Reading substitutions in a minibinder against a bacterial (2Fe-2S)-binding protein

The starting design is a helical minibinder of 74 residues, and modelling cannot place it reliably on its target, a bacterial (2Fe-2S)-binding protein. Every structure here is computed, and each reported effect reflects a modelled interface rather than a measurement.

Target sequence: MPKIEAETANGTVAFEAPKGNKLVLAIEDAGIDILHRCGGNARCTTCRVEILAGDPGEMGELERDRLAMESELADNVRLSCQIHINDDLKVRVINQASVRGMDAGPRPLED

Starting design: SIIEDLFYDFAREYKENGKESATKLDFIDDFWEYAEKYLRARGLEIEDYFDEIDRVKKEKSEEIDELLDEIRRR

A model of the two together, with the target as the first chain:
């Protein structure tokens, strides 16, 4: 079972997630308040994470186009709602509801 | 359009209340919350406005940059 290590504002959280699971949901289910304001539709970038280690898989056209619209993103940023976990990953959660002072948004749909 | 009206209303508030450290992504993330709350209060679904939101963000990209520069100069 893939092991995920997520750096958060409150420290590093390690958890396991089934292969094929949507990364944003695995992060939320681990108790991390990652933002997903558009509901996981790749129409915002609030669910963005940095990939620190591991292979998050290929970027789809929607994710690529959305990230290209933002000029200030680091090269290792991915949209966690567009990543399906394949193997171990280390990520940094960029946006947390408690840090931003807002509601995380509608829970993304499972695939 | 409703999203354009929301953009101008939100931008006006953001000029007064936005943090000097705010990035363009911060503005856009905050605008998402503002718009979703407004639409939900009127019984509307944010999903029906995704394309309009994208259009407004693209058309107003320079206005956002100017707004953030003004905040940083305060």
């Amino acid at each position: 079972m893939p092991k995920i290590e997520a750096e958060t504002a409150n420290g590093t959280v390690a958890f396991e997630a089934p292969k094929g699971n949507k990364l944003v949901l695995a992060i939320e289910d681990a108790g991390i308040d990652i933002l997903h304001r558009c509901g996981g539709n790749a129409r915002c970038t609030t669910c963005r994470v940095e990939i620190l280690a591991g292979d998050p898989g290929e970027m789809g056209e929607l994710e690529r186009d959305r990230l290209a619209m933002e000029s200030e993103l680091a090269d290792n940023v991915r949209l966690s709602c567009q990543i399906h976990i394949n193997d171990d990953l280390k990520v940094r959660v960029i946006n947390q509801a408690s840090v931003r002072g807002m509601d995380a948004g509608p829970r993304p749909l499972e695939d | 359009s409703i999203i354009e009206d929301l953009f101008y209303d939100f931008a006006r508030e953001y000029k007064e209340n936005g943090k000097e450290s705010a990035t363009k992504l911060d503005f856009i993330d905050d605008f998402w919350e503002y718009a979703e709350k407004y639409l939900r209060a009127r019984g509307l679904e944010i999903e029906d406005y995704f394309d309009e939101i994208d259009r407004v963000k693209k058309e107003k990209s320079e206005e956002i940059d100017e707004l953030l520069d003004e905040i940083r100069r305060r």

Substitutions are always in the binder. Each candidate is built from the current lead and compared with it, beginning with the starting design.

1. Binder Asp29 in helix 2 and Asp54 in helix 3 have no dependable contacts to begin with. Does D29E/D54E favour binding or disfavour it? Prediction: it disfavours it, and the starting design remains the lead. Both substitutions keep the negative charge and add a methylene, but the binder still finds no settled position. Contacts cannot explain the decline, and neither substitution can be blamed individually.

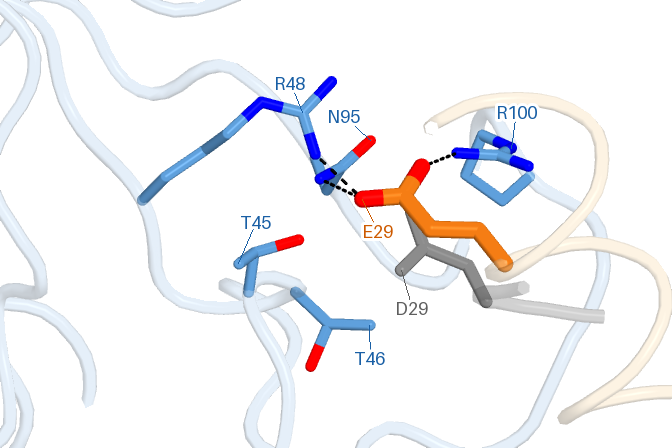
D29E near target Thr45, Arg48 and Arg100, with the old side chain in gray, the new one in orange and target residues in blue. Throughout, dashed lines are the polar contacts of just the one model drawn; a bond that most other predictions lack is treated as absent in the text.

2. Binder Phe50 in helix 3, like Asp29, has no established partner. What is the call on D29T/F50W: keep, cut or indifferent? Prediction: keep; binding improves, and this becomes the current lead. The binder now docks, with Thr29 against target Thr46, Arg100 and Met102, and Trp50 against target Cys38, Asn41 and Arg43. The broad indole may supply an anchor, although this pair alone cannot divide the credit.

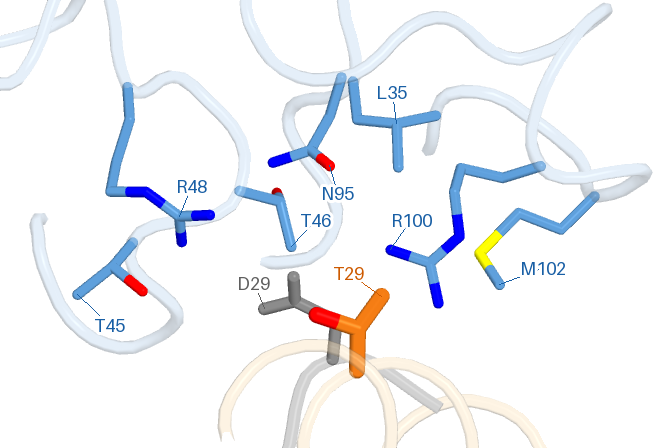
D29T with target Thr46, Arg100, Met102 and their neighbours.

3. Binder Leu25, in helix 2, rests against target Arg48, Glu70 and Leu73. Does the L25K variant retain less affinity than the current lead? Prediction: yes, far less. The binder loses its defined placement. Lysine might seem a partner for Glu70, but it probably brings positive charge too near Arg48 while giving up leucine's branched, nonpolar surface.

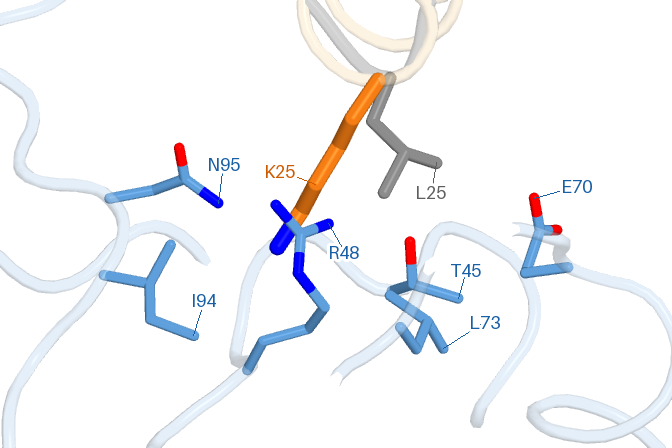
L25K laid onto the earlier design's pose, among target Thr45, Arg48, Glu70 and Leu73.

4. Binder Glu33, in helix 2, lies against target Arg37 and Met102. Does E33Y leave binding intact? Prediction: yes, and it improves it greatly, so Tyr33 joins the lead. The partners are unchanged, which suggests that the gain lies in the quality of contact. An aromatic ring can lie along both an arginine and a methionine, whereas a carboxylate offers methionine little.

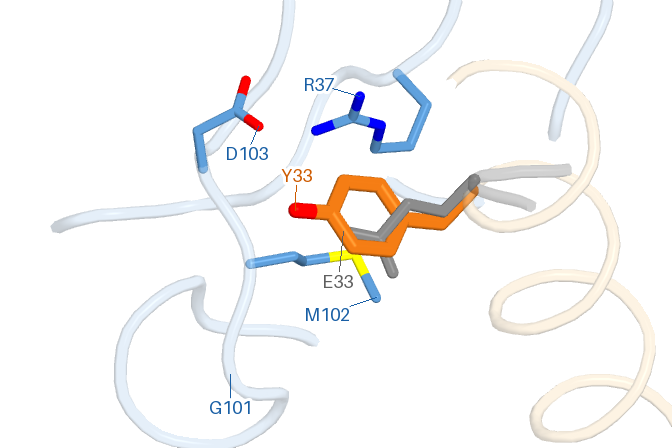
E33Y beside target Arg37, Gly101, Met102 and Asp103.

5. Binder Trp50 covers the target's loop residues Cys38 and Arg43, along with Asn41. Would W50F tighten or loosen the grip on the target? Prediction: loosen it considerably, so tryptophan stays. Phe50 reaches the same residues and even adds a backbone hydrogen bond to Arg43, so the contacts do not explain the loss. The larger indole may simply cover this surface better.

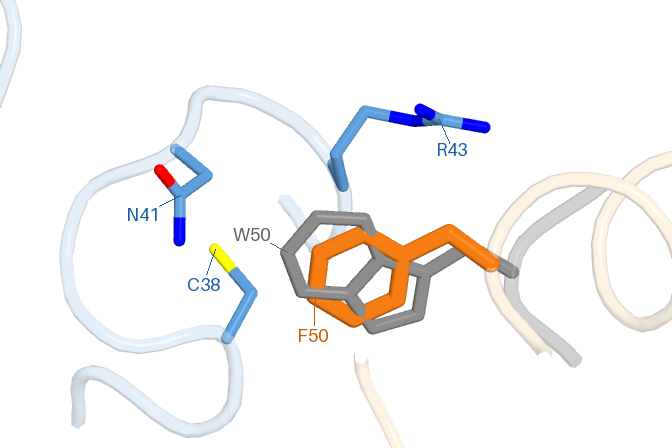
W50F against target Cys38, Asn41 and Arg43.

6. Binder Trp50 again starts against target Cys38, Asn41 and Arg43. What happens to binding when the binder carries W50Y? Prediction: it probably deteriorates, and the lead is unchanged. Tyr50 keeps only Arg43, while binder Asp26 and Thr29 stop touching target Arg100 and Met102, respectively. Both smaller rings fall short, suggesting that this site wants tryptophan's size and shape, though contacts do not explain why tyrosine costs less than phenylalanine.

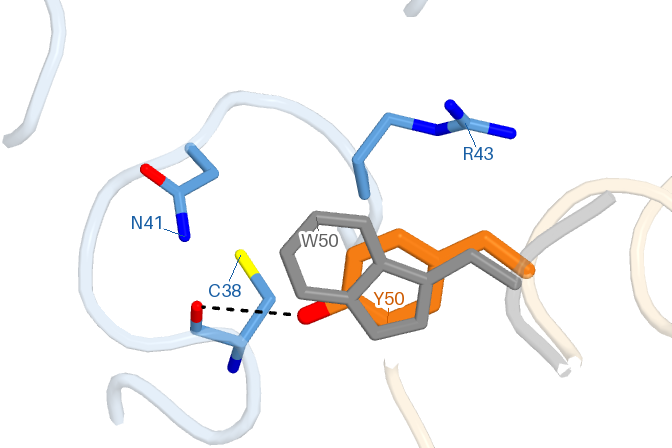
W50Y with target Cys38, Asn41 and Arg43.

7. In binder helix 2, Tyr33 meets target Arg37 and Met102, and Glu36 forms a salt bridge with that same arginine. Does Y33E/E36H favour binding or disfavour it? Prediction: it strongly disfavours it and is dropped. No reliable docking remains. Undoing the tyrosine gain is probably part of the cost, and mostly neutral histidine is a poor stand-in for an acid, but its own effect is not isolated.

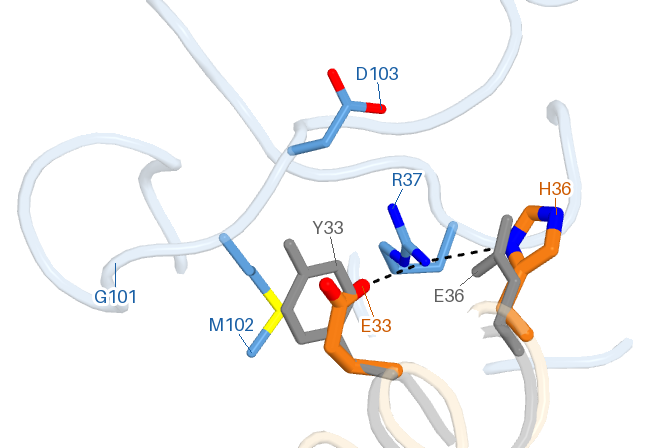
Y33E/E36H near target Arg37, Met102 and Asp103.

8. Binder Leu25 sits between target Arg48, on a strand, and the loop residues Glu70 and Leu73. Is L25D one to keep, cut or shrug at? Prediction: cut; binding worsens sharply. Asp25 makes a salt bridge with Arg48 but no longer reaches Glu70 or Leu73. With both charges faring badly here, nonpolar contact appears to matter more than an ion pair.

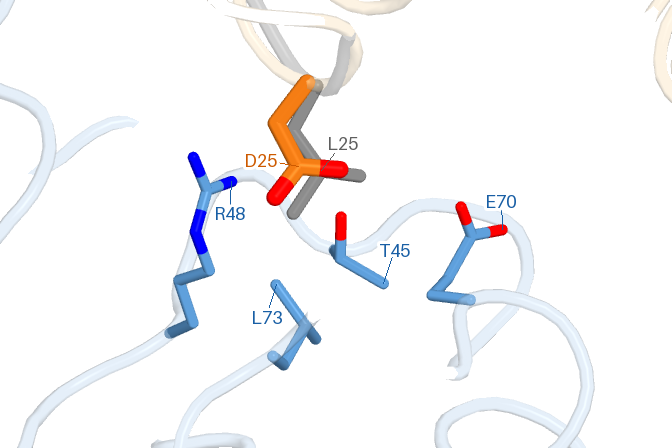
L25D among target Thr45, Arg48, Glu70 and Leu73.

9. Binder Asp54 forms salt bridges with target Arg43 and Arg66 and touches Met69. Does the D54W variant retain less affinity than the current lead? Prediction: yes, much less, and Asp54 stays. The model can no longer settle on a placement. Tryptophan removes the charge that pairs with the arginines and is probably too bulky for the space between them.

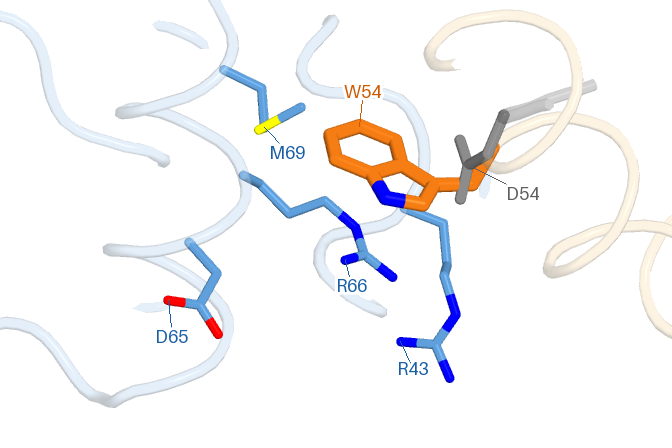
D54W beside target Arg43, Arg66 and Met69.

10. Binder Leu25 spans target Arg48, Glu70 and Leu73. Does L25V leave binding intact? Prediction: no, it impairs it, so leucine is retained. Val25 touches only Arg48, and neighbouring binder Asp26 loses contact with target Arg100. Valine's nonpolar character may explain why it costs less than the charged replacements, but it seems too short to span the site.

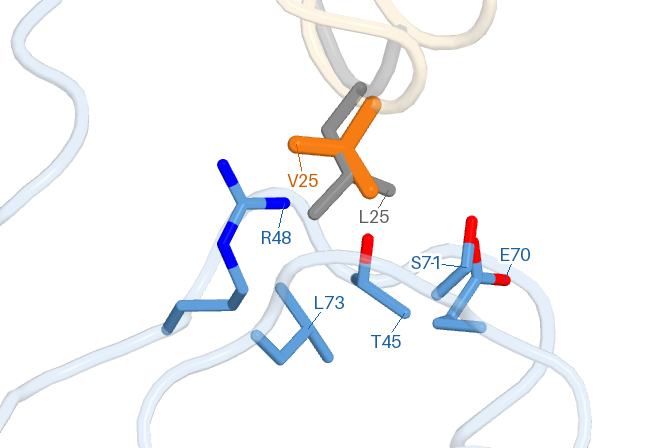
L25V with target Arg48, Glu70, Leu73 and nearby residues.

11. Binder Tyr33 lies on target Arg37 and Met102, while binder Asp54 engages target Arg43, Arg66 and Met69. Would Y33T/D54Y tighten or loosen the grip? Prediction: loosen it greatly, leaving the lead as it is. The binder's position becomes uncertain. Either substitution could be responsible, since one removes a useful ring and the other again puts an aromatic in place of an acid between arginines.

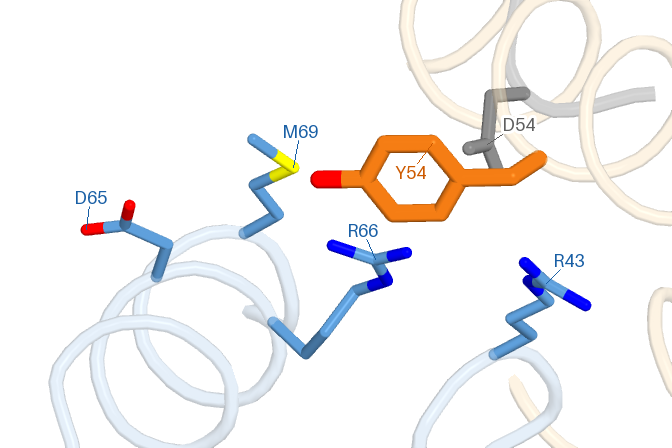
D54Y near target Arg43, Arg66 and Met69.

12. Binder Asp51, in helix 3, makes a salt bridge with target Arg43. What happens to binding with D51S? Prediction: it probably weakens, and the aspartate stays. Ser51 only grazes Arg43. A short, neutral hydroxyl cannot replace the ion pair, which seems to matter even though binder Asp54 also serves this arginine.

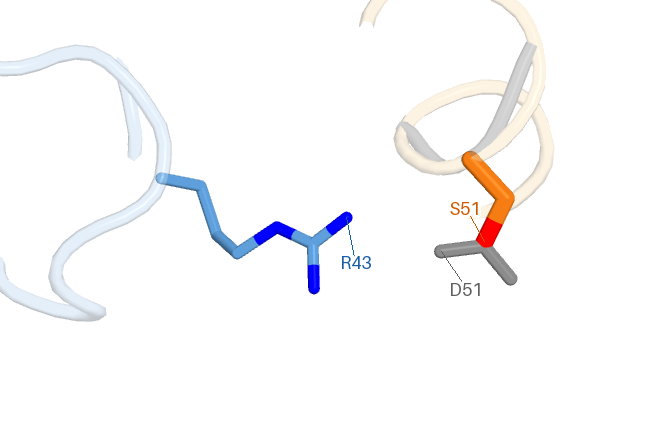
D51S next to target Arg43.

13. Binder Thr29 touches target Thr46, Arg100 and Met102, and binder Glu36 pairs with target Arg37. Does T29E/E36D favour binding or disfavour it? Prediction: it favours it, and both substitutions enter the lead. Glu29 forms salt bridges with target Arg48 and Arg100, hydrogen-bonds to Thr45 and Asn95, and lies against Thr45 and Thr46. Asp36 preserves the bridge to Arg37. Elsewhere, binder Leu25 gains target Thr45 and binder Arg40 approaches the like-charged target Arg37, while binder Asp26, Trp32 and Trp50 lose close contact with target Arg100, Arg43 and Cys38, respectively. The new polar network is a plausible source of the gain, but the substitutions are not separated. Glu29 also appears in candidate 1, so its value may depend on the surrounding sequence.

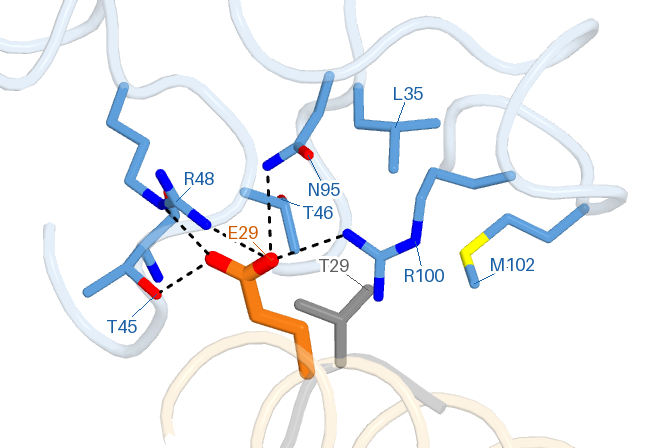
T29E among target Thr45, Thr46, Arg48, Asn95 and Arg100.

14. Binder Trp32, in helix 2, presses against the target's loop residues Arg37, Cys38 and Cys44. What is the call on W32Q: keep, cut or indifferent? Prediction: keep; binding improves, and Gln32 is carried forward. Glutamine only brushes target Arg43 and Cys44, while binder Trp50 regains target Cys38 and gives up Asn41. Lost contact does not itself explain a gain, but removing a bulky ring may let the neighbouring side chains seat better.

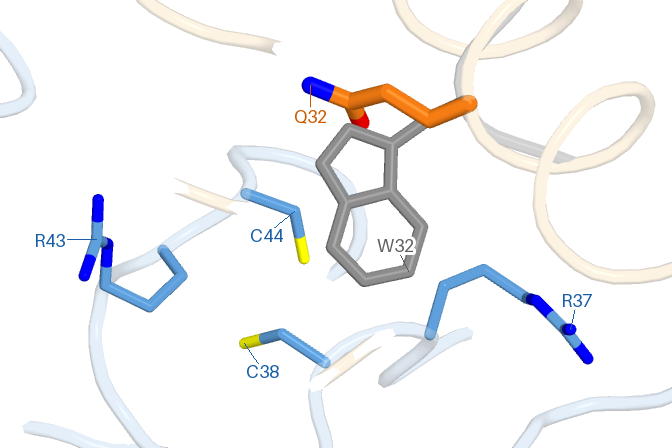
W32Q facing target Arg37, Cys38, Arg43 and Cys44.

15. Binder Asp30, in helix 2, forms a salt bridge with target Arg100. Does the D30E variant retain less affinity than the current lead? Prediction: no, it retains about the same, and the lead keeps Asp30. Glu30 preserves the bridge, though binder Glu29 loses its hydrogen bond to target Asn95. Either acid apparently reaches this flexible arginine.

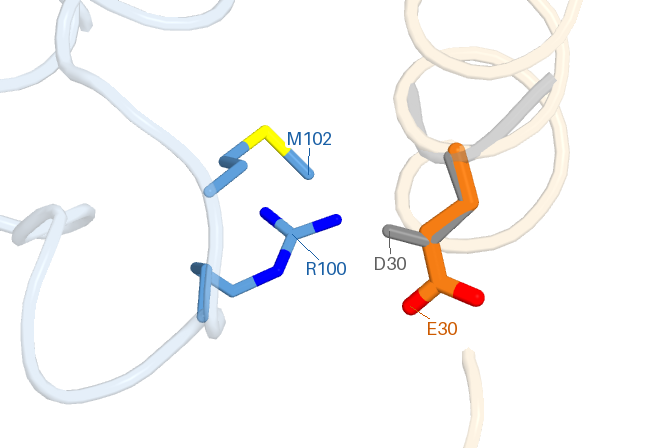
D30E with target Arg100 and Met102.

16. In the current lead, binder Leu25 touches target Thr45, Arg48 and Glu70. Does L25F leave binding intact? Prediction: no, it impairs it severely and is discarded. Phe25 keeps those partners and adds target Leu67, Met69 and Leu73, while binder Lys24 picks up hydrogen bonds to target Met69 and Glu70. However, binder Asp26 loses its backbone hydrogen bond to target Arg100, and binder Lys57 loses its salt bridge with target Glu70. The larger ring may shift the binder, gaining local contact at the expense of the overall fit.

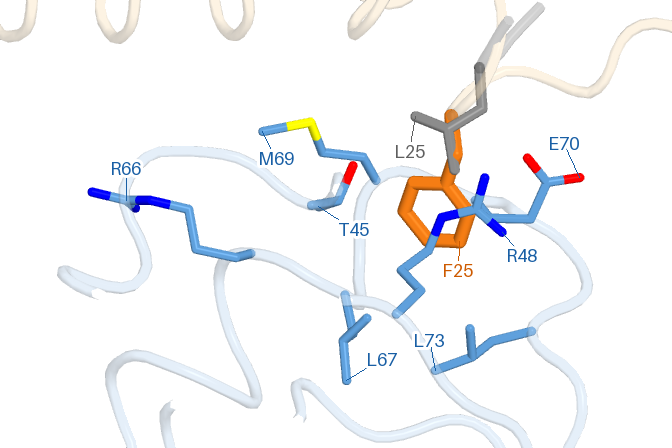
L25F among target Thr45, Arg48, Leu67, Met69, Glu70 and Leu73.

17. Binder Glu29 bridges target Arg48 and Arg100, hydrogen-bonds to Thr45 and Asn95, and touches Thr46. Would E29S tighten or loosen the grip? Prediction: loosen it drastically, so glutamate stays. Ser29 manages only a hydrogen bond to Arg100. Binder Leu25 trades target Thr45 for Leu73, and binder Gln32 settles against target Cys44, without making up the loss. This single substitution supports the idea that glutamate's reach and charge matter in this design.

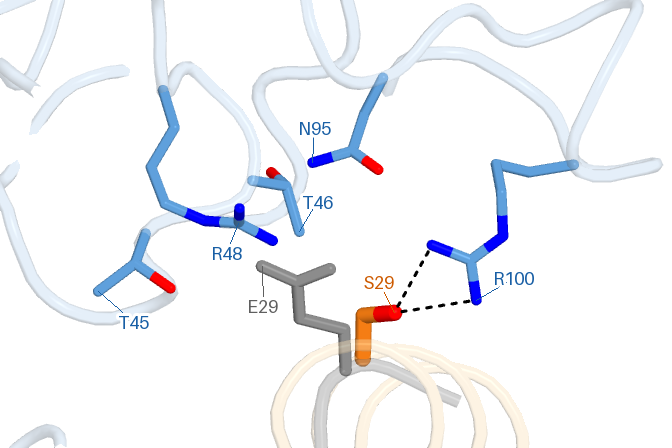
E29S with target Thr45, Thr46, Arg48, Asn95 and Arg100.

18. Binder Arg40, in helix 2, has no persistent contact with the target. What happens to binding when the binder carries R40L? Prediction: it probably stays level, and the lead is unchanged. Leu40 finds no regular partner either. Binder Lys37 gains a salt bridge with target Asp103 but also nears the like-charged target Arg37, and these effects may cancel. Position 40 appears peripheral.

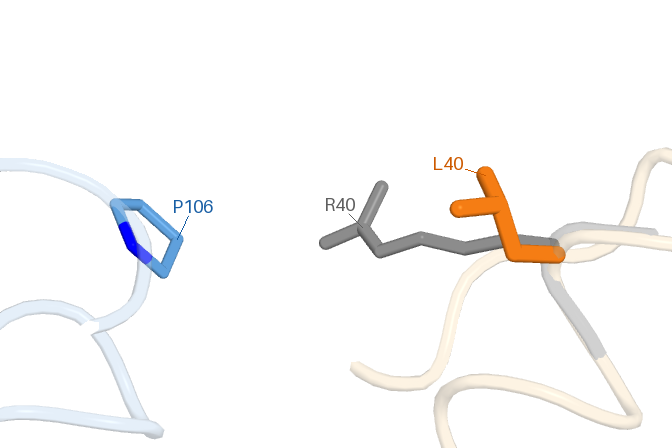
R40L with target Pro106.

The best design overall is candidate 14, which carries D29E/W32Q/E33Y/E36D/F50W relative to the start. It is predicted to bind far better than the starting design, and its modelled interface is confident.

Final design: SIIEDLFYDFAREYKENGKESATKLDFIEDFQYYADKYLRARGLEIEDYWDEIDRVKKEKSEEIDELLDEIRRR

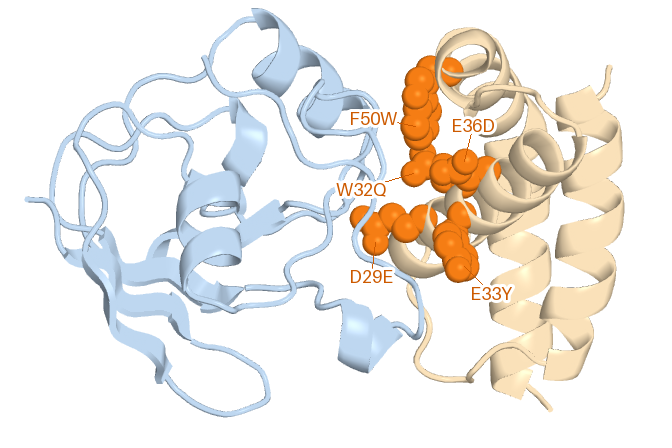
The whole final complex, with the target in pale blue, the binder in pale orange and the side chains that differ from the start as orange spheres.

The predictions favour a binder that meets this arginine-rich surface with well-placed acids. On binder helix 2, Glu29 reaches target Arg48 and Arg100 and hydrogen-bonds to Thr45 and Asn95. Binder Asp26 and Asp30 also pair with target Arg100, with glutamate serving equally at 30, and binder Asp36 pairs with target Arg37. On binder helix 3, Asp51 engages target Arg43, and Asp54 engages both Arg43 and Arg66. Binder Lys57 adds a bridge to target Glu70, despite lying near Arg66.

Among these charges, the models prefer closely fitted nonpolar and aromatic side chains: leucine at binder position 25 against target Thr45, Arg48 and Glu70, tyrosine at 33 against target Arg37 and Met102, and tryptophan at 50 against target Cys38 and Arg43. Glutamine is preferred to tryptophan at 32, while 40 accepts arginine or leucine. The predictions argue against charged, shorter or bulkier residues at 25, smaller rings at 50, serine at 29 or 51, giving up the ring at 33, and an aromatic in place of the acid at 54.